Client: The target is the winged helix-turn-helix transcriptional regulator from Ornithinimicrobium pratense.

Target sequence: MGGGRRELVLDPDRQLVLSGGRRAHLTPLEYDVLHALLVEPGRVRDYAELTEQVWGTRHVGEAAQVHSVVKRVRRKLDRIASPVQVQVVHGVGFRAVVQPVAAPTDESGHDQVKGQ

Starting minibinder: SRNERILRALRRRDPELFRELERILEEYLANPERREEILERAREAFARRNARREREEEGDEEFSAVQDAQAMFNKQLARGLAEEVLRLFRENR

Predicted structure:
């Protein structure tokens, strides 16, 4: 059961992020970053925790990629009009947040597999 | 598998790095007393590729094969799975 309610879905087998009939392909790193942030939406994940979890390292030079990967993820989420976005918390880290413009649709009904 | 797809993309996009990492893994497993020194060579190999990306302004998706391989390499070795990774390199040579 599902339907008109907008939500963000990750498909690990096809490496996709989907919302409202739109989709974008994610590279493995982009997928892993977004997935890690979606485990606990709203919680700030600091740079060291995220880089160790996703990149397997705490070395500063290797962690420099985090911002470029997050920038690409943010761009792809915007492209699909995602209800969730990655917020940069400067000097601290990142978190997944619900965007104000991605408010739930007025349509009721839930056509997704989770029969609500 | 996901790791196999990452290694195949690396082999296609940067076959020299692919072969260099395979050799580094062989040395890593054969020389447990020198592992930190050997891993530093891997870090340098990745760093050279990342520095080139910055200068060449290549598309993000095209260069991500190196970044994806680096993350996979680091995570698998941290988990003690170097033999498994070497097997994947050999299977996708």
């Amino acid at each position: 059961m599902g339907g008109g309610r907008r939500e963000l879905v990750l498909d690990p087998d096809r490496q996709l992020v989907l919302s409202g009939g739109r989709r974008a392909h994610l590279t493995p790193l982009e997928y892993d970053v977004l997935h890690a942030l979606l485990v606990e939406p709203g919680r700030v994940r600091d740079y060291a925790e995220l880089t160790e979890q996703v990149w397997g390292t705490r070395h500063v030079g290797e962690a420099a990629q985090v911002h470029s990967v997050v920038k690409r993820v943010r761009r792809k989420l915007d492209r699909i009009a995602s209800p969730v976005q990655v917020q940069v918390v400067h000097g601290v880290g990142f978190r997944a947040v619900v965007q104000p413009v991605a408010a739930p649709t007025d349509e009721s009904g839930h056509d997704q597999v989770k029969g609500q | 598998s996901r790791n196999e797809r990452i290694l195949r993309a690396l082999r296609r996009r940067d076959p020299e790095l692919f072969r260099e990492l395979e050799r580094i893994l062989e040395e890593y497993l054969a020389n447990p007393e020198r592992r930190e020194e050997i891993l530093e060579r891997a870090r340098e190999a990745f760093a050279r590729r990342n520095a080139r990306r910055e200068r060449e302004e290549e598309g993000d998706e095209e260069f991500s094969a190196v970044q994806d391989a680096q993350a996979m390499f680091n995570k698998q070795l941290a988990r003690g799975l170097a033999e498994e990774v070497l097997r994947l390199f050999r299977e996708n040579r």

Consultant: Every structure and outcome here is predicted rather than measured.

Client: The first round swaps in Q67H and K75I on binder helix 4. Q67 touches target Q65 and hydrogen-bonds to target R72; K75 salt-bridges target D32 and hydrogen-bonds to the target's V54 backbone. Does this mature affinity?

Consultant: No, predicted affinity erodes sharply, and no reliable pose emerges. Losing those polar links may explain it, but neither swap is tested alone.

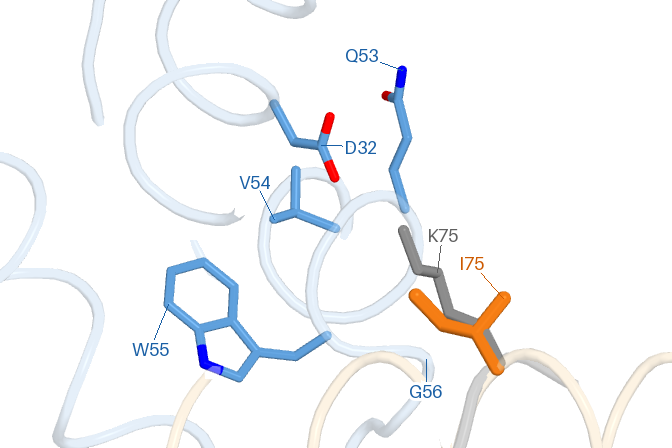
K75I overlaid on the parent's pose, with the old side chain gray, the new orange, and target residues including D32 and V54 blue. Only one of the repeated predictions is pictured each time, with dashes for its possible hydrogen bonds; some don't hold up in repeat predictions, and the text doesn't count them.

Client: Binder E61 hydrogen-bonds to target H25, and binder D68 to the target's L29 backbone. Do E61K and D68N improve or spoil binding?

Consultant: They spoil predicted binding, leaving the placement uncertain. Removing two negative charges while adding a positive one may suit this surface poorly.

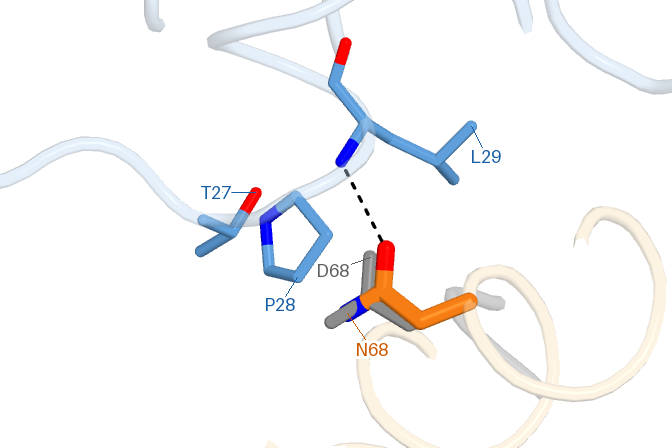
D68N beside target T27, P28 and L29.

Client: I6, on binder helix 1, rests against target P28. Does I6Y gain or lose affinity?

Consultant: It loses heavily in the prediction, with no convincing pose. Tyrosine is probably too bulky for this spot against the proline ring.

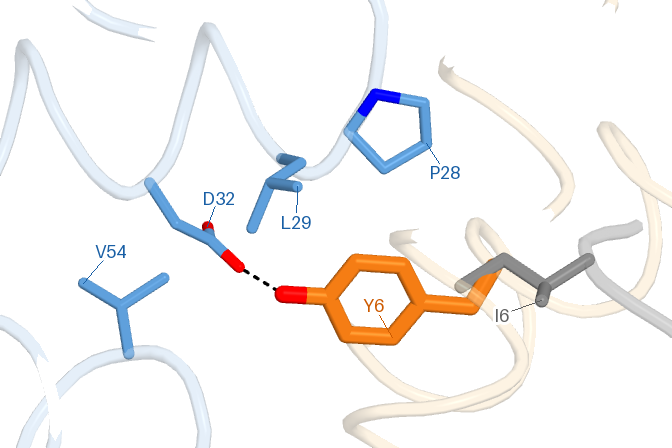
I6Y near target P28, L29 and D32.

Client: Binder R2 touches target P28, hydrogen-bonds to its backbone and salt-bridges target D32. What change is expected from R2P plus E61N, which replaces target H25's partner?

Consultant: A large drop in predicted affinity, without a settled pose. Proline cannot reproduce arginine's polar contacts, though E61N may contribute.

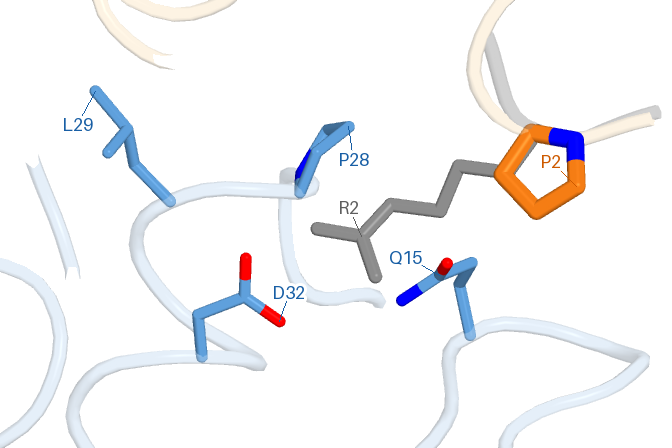
R2P overlaid on the parent's pose near target P28 and D32.

Client: Are I6M, D60N and E61Q likely to strengthen binding? I6 and E61 meet target P28 and H25 respectively; binder loop residue D60 has no steady partner.

Consultant: No, modelled binding is much weaker, with no dependable pose. Altered packing or lost negative charge could be responsible.

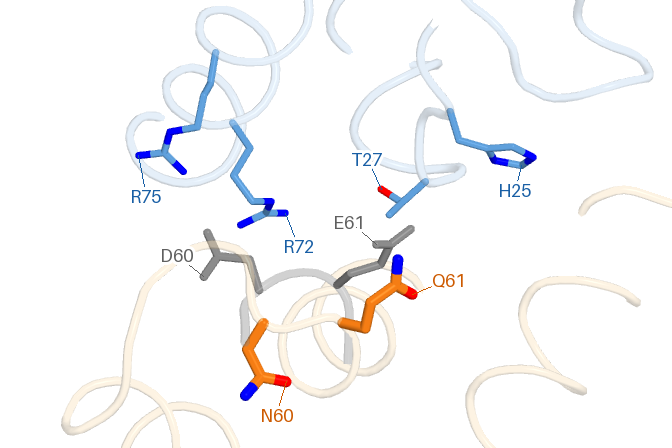
E61Q and D60N near target H25, T27 and R72.

Client: Would R2V with D60E mature affinity? R2 holds target P28 and D32, while D60 makes no lasting contact.

Consultant: No, computed affinity falls steeply and the docking is unclear. Valine, short and uncharged, presumably cannot replace the bridge to target D32, although D60E is not ruled out.

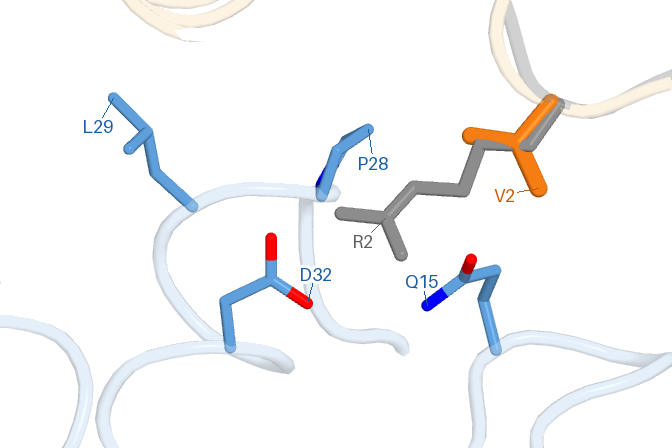
R2V overlaid on the parent's pose beside target P28 and D32.

Client: Do N3F and Q67A help or hurt? N3, in binder helix 1, lacks a regular partner; Q67 meets target Q65 and R72.

Consultant: They hurt predicted binding badly, and no pose is trustworthy. Alanine's inability to hydrogen-bond to target R72 is one possible cause.

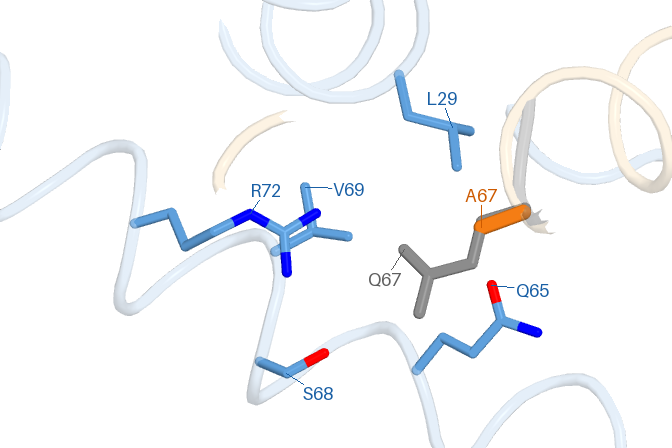
Q67A overlaid on the parent's pose near target Q65 and R72.

Client: R2 and K75 on the binder both pair with target D32, and binder Q70 hydrogen-bonds to target Q65. Do R2Q, Q70K and K75R gain or lose affinity?

Consultant: They lose much of the predicted affinity, with no clear placement. Changing both partners of target D32 may be costly, but the swaps cannot be separated.

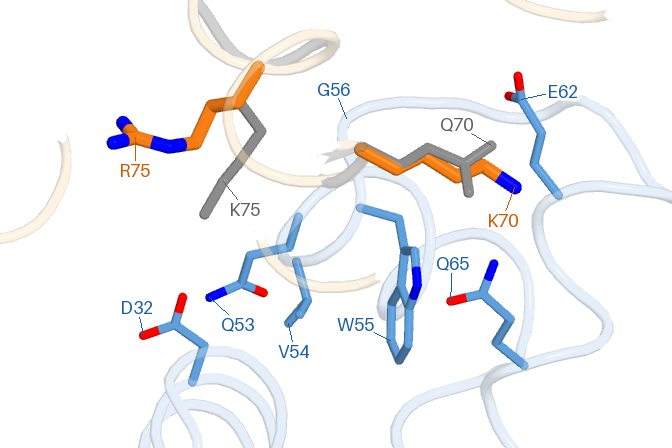
K75R and Q70K overlaid on the parent's pose near target D32 and Q65.

Client: S64, on binder helix 4, lies against target T27. What is expected from S64L?

Consultant: An increase in predicted affinity, making this the new parent. L64 packs against target R72, so leucine's larger nonpolar surface may suit the arginine's hydrocarbon stem.

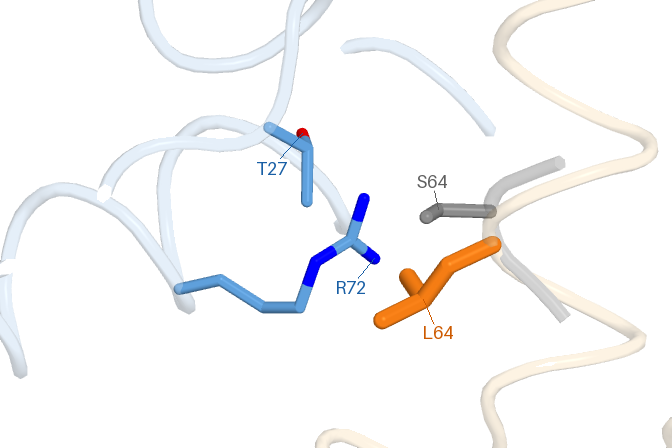
S64L with target T27 and R72.

Client: Are Q67E and L81K likely to strengthen binding? Q67 contacts target Q65 and R72; L81, on binder helix 5, has no steady target contact.

Consultant: Yes, predicted binding strengthens, and both swaps carry forward. E67 touches target L29 and salt-bridges target R72, while K81 stays unengaged. The charge pair is the likelier cause, though it is not isolated.

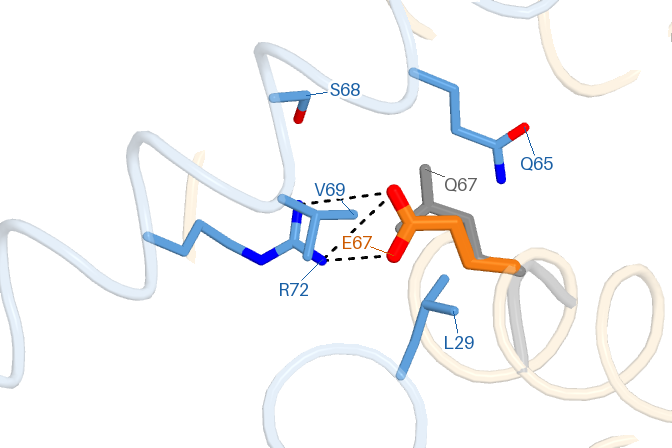
Q67E among target L29, Q65 and R72.

Client: Binder R5, in helix 1, grazes target Q15; binder K75 bridges to target D32 and touches target G56. Would R5P with K75R mature affinity?

Consultant: No, modelled affinity erodes severely, without a credible pose. Proline may disrupt helix 1, and arginine may fit poorly despite keeping the charge.

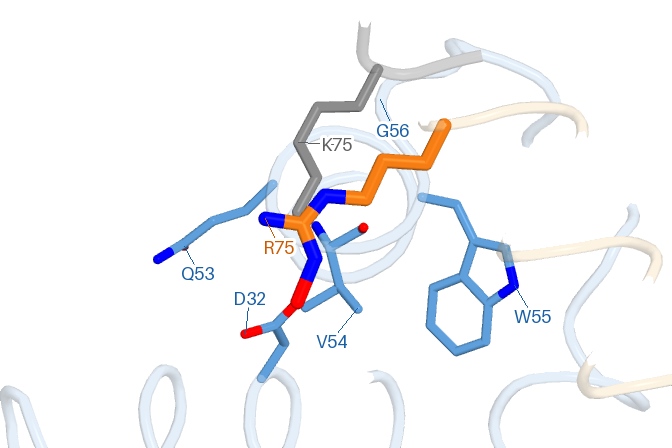
K75R beside target D32, W55 and G56.

Client: Binder N50, in helix 3, skims target Q65, and binder A71, in helix 4, nestles against target L29 and W55. Do N50H and A71L improve or spoil binding?

Consultant: They spoil it greatly in the prediction, and the pose is unresolved. Leucine may overfill the space alanine occupies.

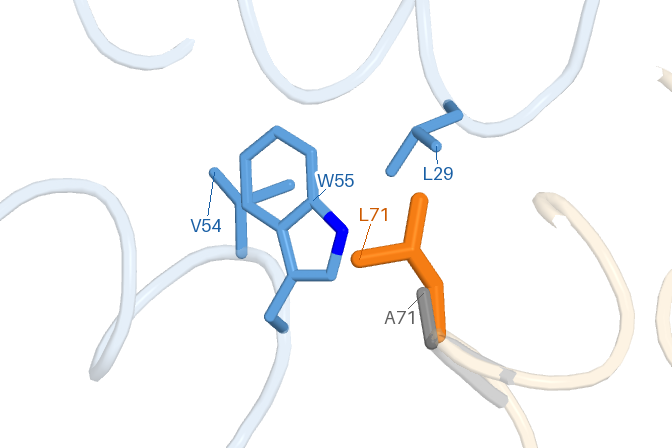
A71L overlaid on the parent's pose by target L29, V54 and W55.

Client: Do L64I, D68Q and A71L gain or lose affinity? L64 meets target R72, D68 target P28 and L29, and A71 target L29 and W55.

Consultant: A large loss is predicted, with no firm placement. Crowding at binder position 71 is again plausible, and glutamine may be too long to keep D68's hydrogen bond.

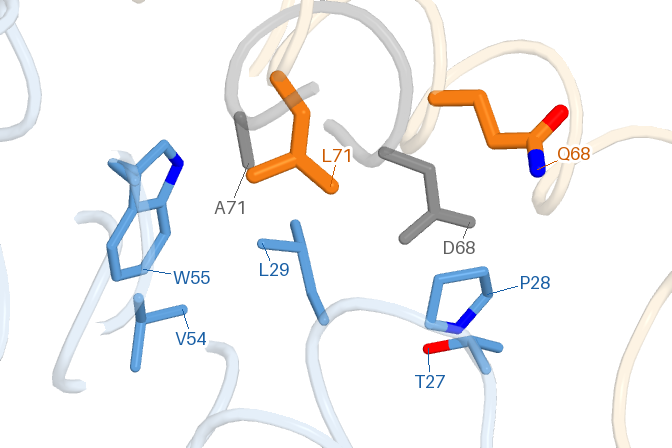
A71L and D68Q near target P28, L29 and W55.

Client: What is expected from R2I alone, given R2's links to target P28 and D32?

Consultant: A large decrease in predicted affinity. I2 touches target Q15 and P28 but makes no salt bridge, and binder E67 loses target L29 and R72. New packing by binder F63 and L64 apparently cannot replace the charge pairs.

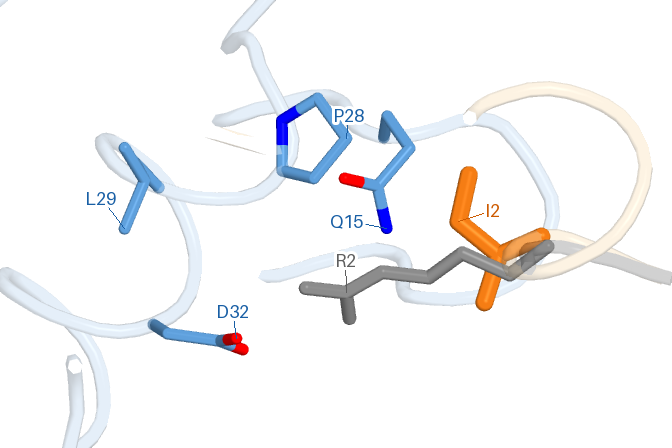
R2I with target Q15, P28 and D32.

Client: Binder E67 engages target L29 and R72, while binder N74 brushes target W55, G56 and T57. Are E67G and N74F likely to strengthen binding?

Consultant: No, computed binding weakens. G67 only grazes target L29, F74 leans on target T57, and the pose shifts, pairing binder D60 with target R79. The lost bridge to target R72 probably matters, and glycine may loosen the helix.

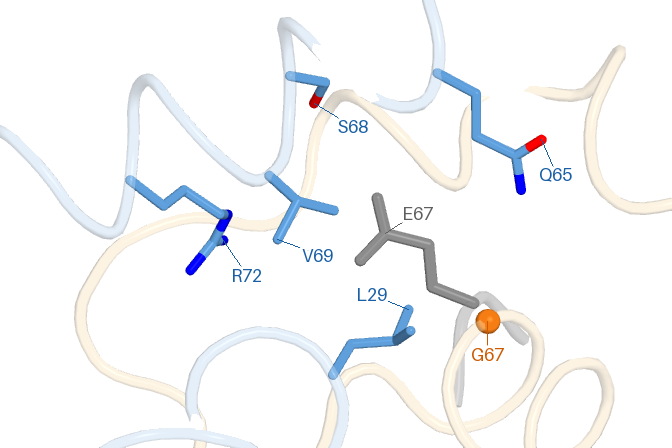
E67G near target L29 and R72.

Client: Would E62A, D68N and N74G, all on binder helix 4, mature affinity? E62 has no stable partner, D68 meets target P28 and the L29 backbone, and N74 lightly touches target W55, G56 and T57.

Consultant: Yes, predicted affinity improves, and this becomes the parent. N68 keeps aspartate's contacts, A62 stays unengaged, and G74 skims target W55 and G56. Binder K75 gains a backbone-to-backbone hydrogen bond with target W55, perhaps because glycine allows a closer approach, though no single swap earns the credit. Tolerance of D68N here casts suspicion on E61K in the second round.

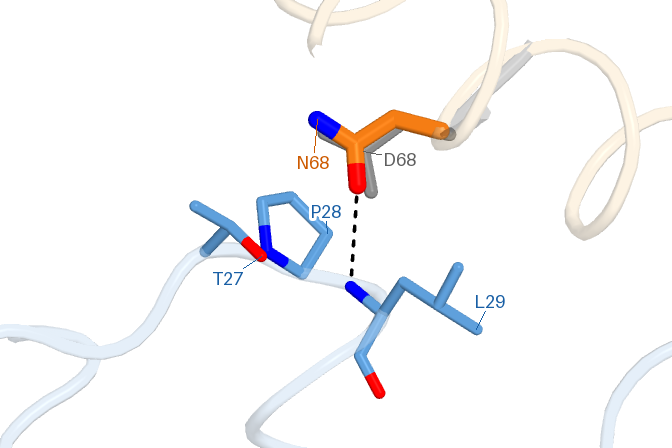
D68N alongside target T27, P28 and L29.

Client: F63, on binder helix 4, only brushes target R72. Does F63A improve or spoil binding?

Consultant: It spoils predicted binding badly. A63 has no lasting target contact, but so small a contact change does not explain the drop.

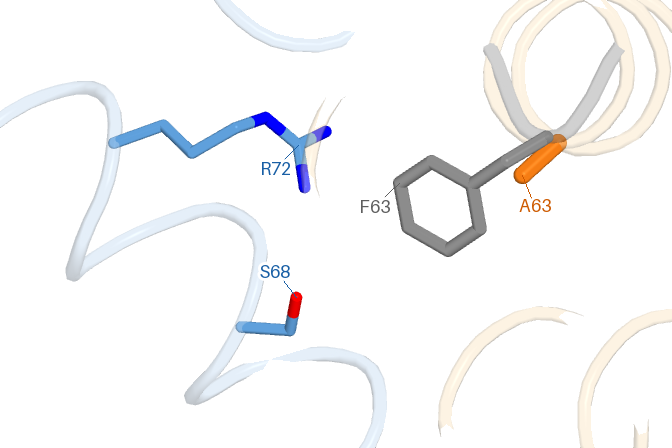
F63A near target S68 and R72.

Client: Binder A71 sits against target W55. Does A71W gain or lose affinity?

Consultant: It loses greatly in the model. W71 reaches target P28, L29, D32 and V54, hydrogen-bonding to the last two. Yet binder R2 loses its salt bridge, I6 its packing and N68 its hydrogen bond, suggesting that the big ring displaces more valuable contacts.

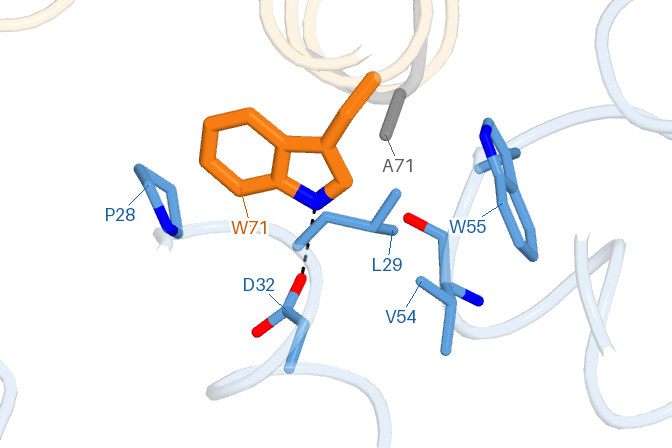
A71W among target P28, L29, D32, V54 and W55.

Client: Binder L64 now rests on target T27, and binder G74 grazes target W55 and G56. What is expected from L64Q with G74P?

Consultant: A steep fall in predicted affinity, with no reliable pose. Proline may kink helix 4, and glutamine may sacrifice nonpolar packing.

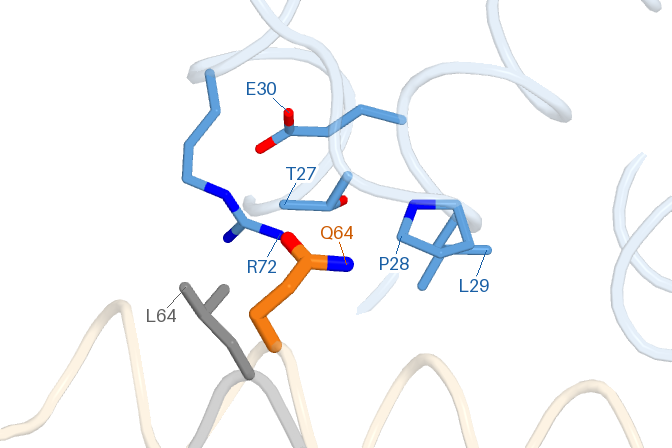
L64Q overlaid on the parent's pose near target T27 and R72.

Client: Which design is best overall?

Consultant: The one carrying E62A, S64L, Q67E, D68N, N74G and L81K. Its modelled interface is confident, and it is predicted to bind far better than the start.

Final sequence: SRNERILRALRRRDPELFRELERILEEYLANPERREEILERAREAFARRNARREREEEGDEAFLAVENAQAMFGKQLARGKAEEVLRLFRENR

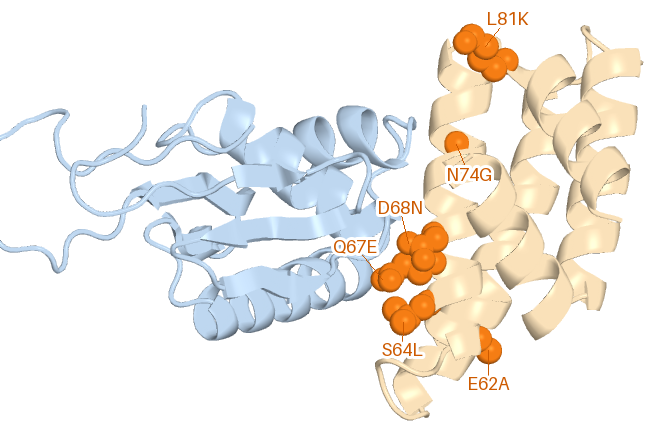
The final complex, with the target pale blue, the binder pale orange and side chains changed from the start as orange spheres.

Client: What does this target want from a binder?

Consultant: The predictions favor an interface carried by binder helices 1 and 4 and anchored by charge pairs: R2 and K75 to target D32, and E67, joined by loop residue E58, to target R72. They favor moderately sized nonpolar side chains, with I6 on target P28 and L64 on target T27, and small ones where the helix runs close, with A71 against target W55 and A78 against target G56. Binder position 68 suits a short polar residue, asparagine or aspartate, that hydrogen-bonds to the target's L29 backbone, while binder Q70 hydrogen-bonds to target Q65.

They disfavor replacing binder R2, putting bulky rings at 6 or 71, and trimming F63 despite its slight contact. Helical prolines and replacements for K75 also look risky, though those appear only alongside other swaps.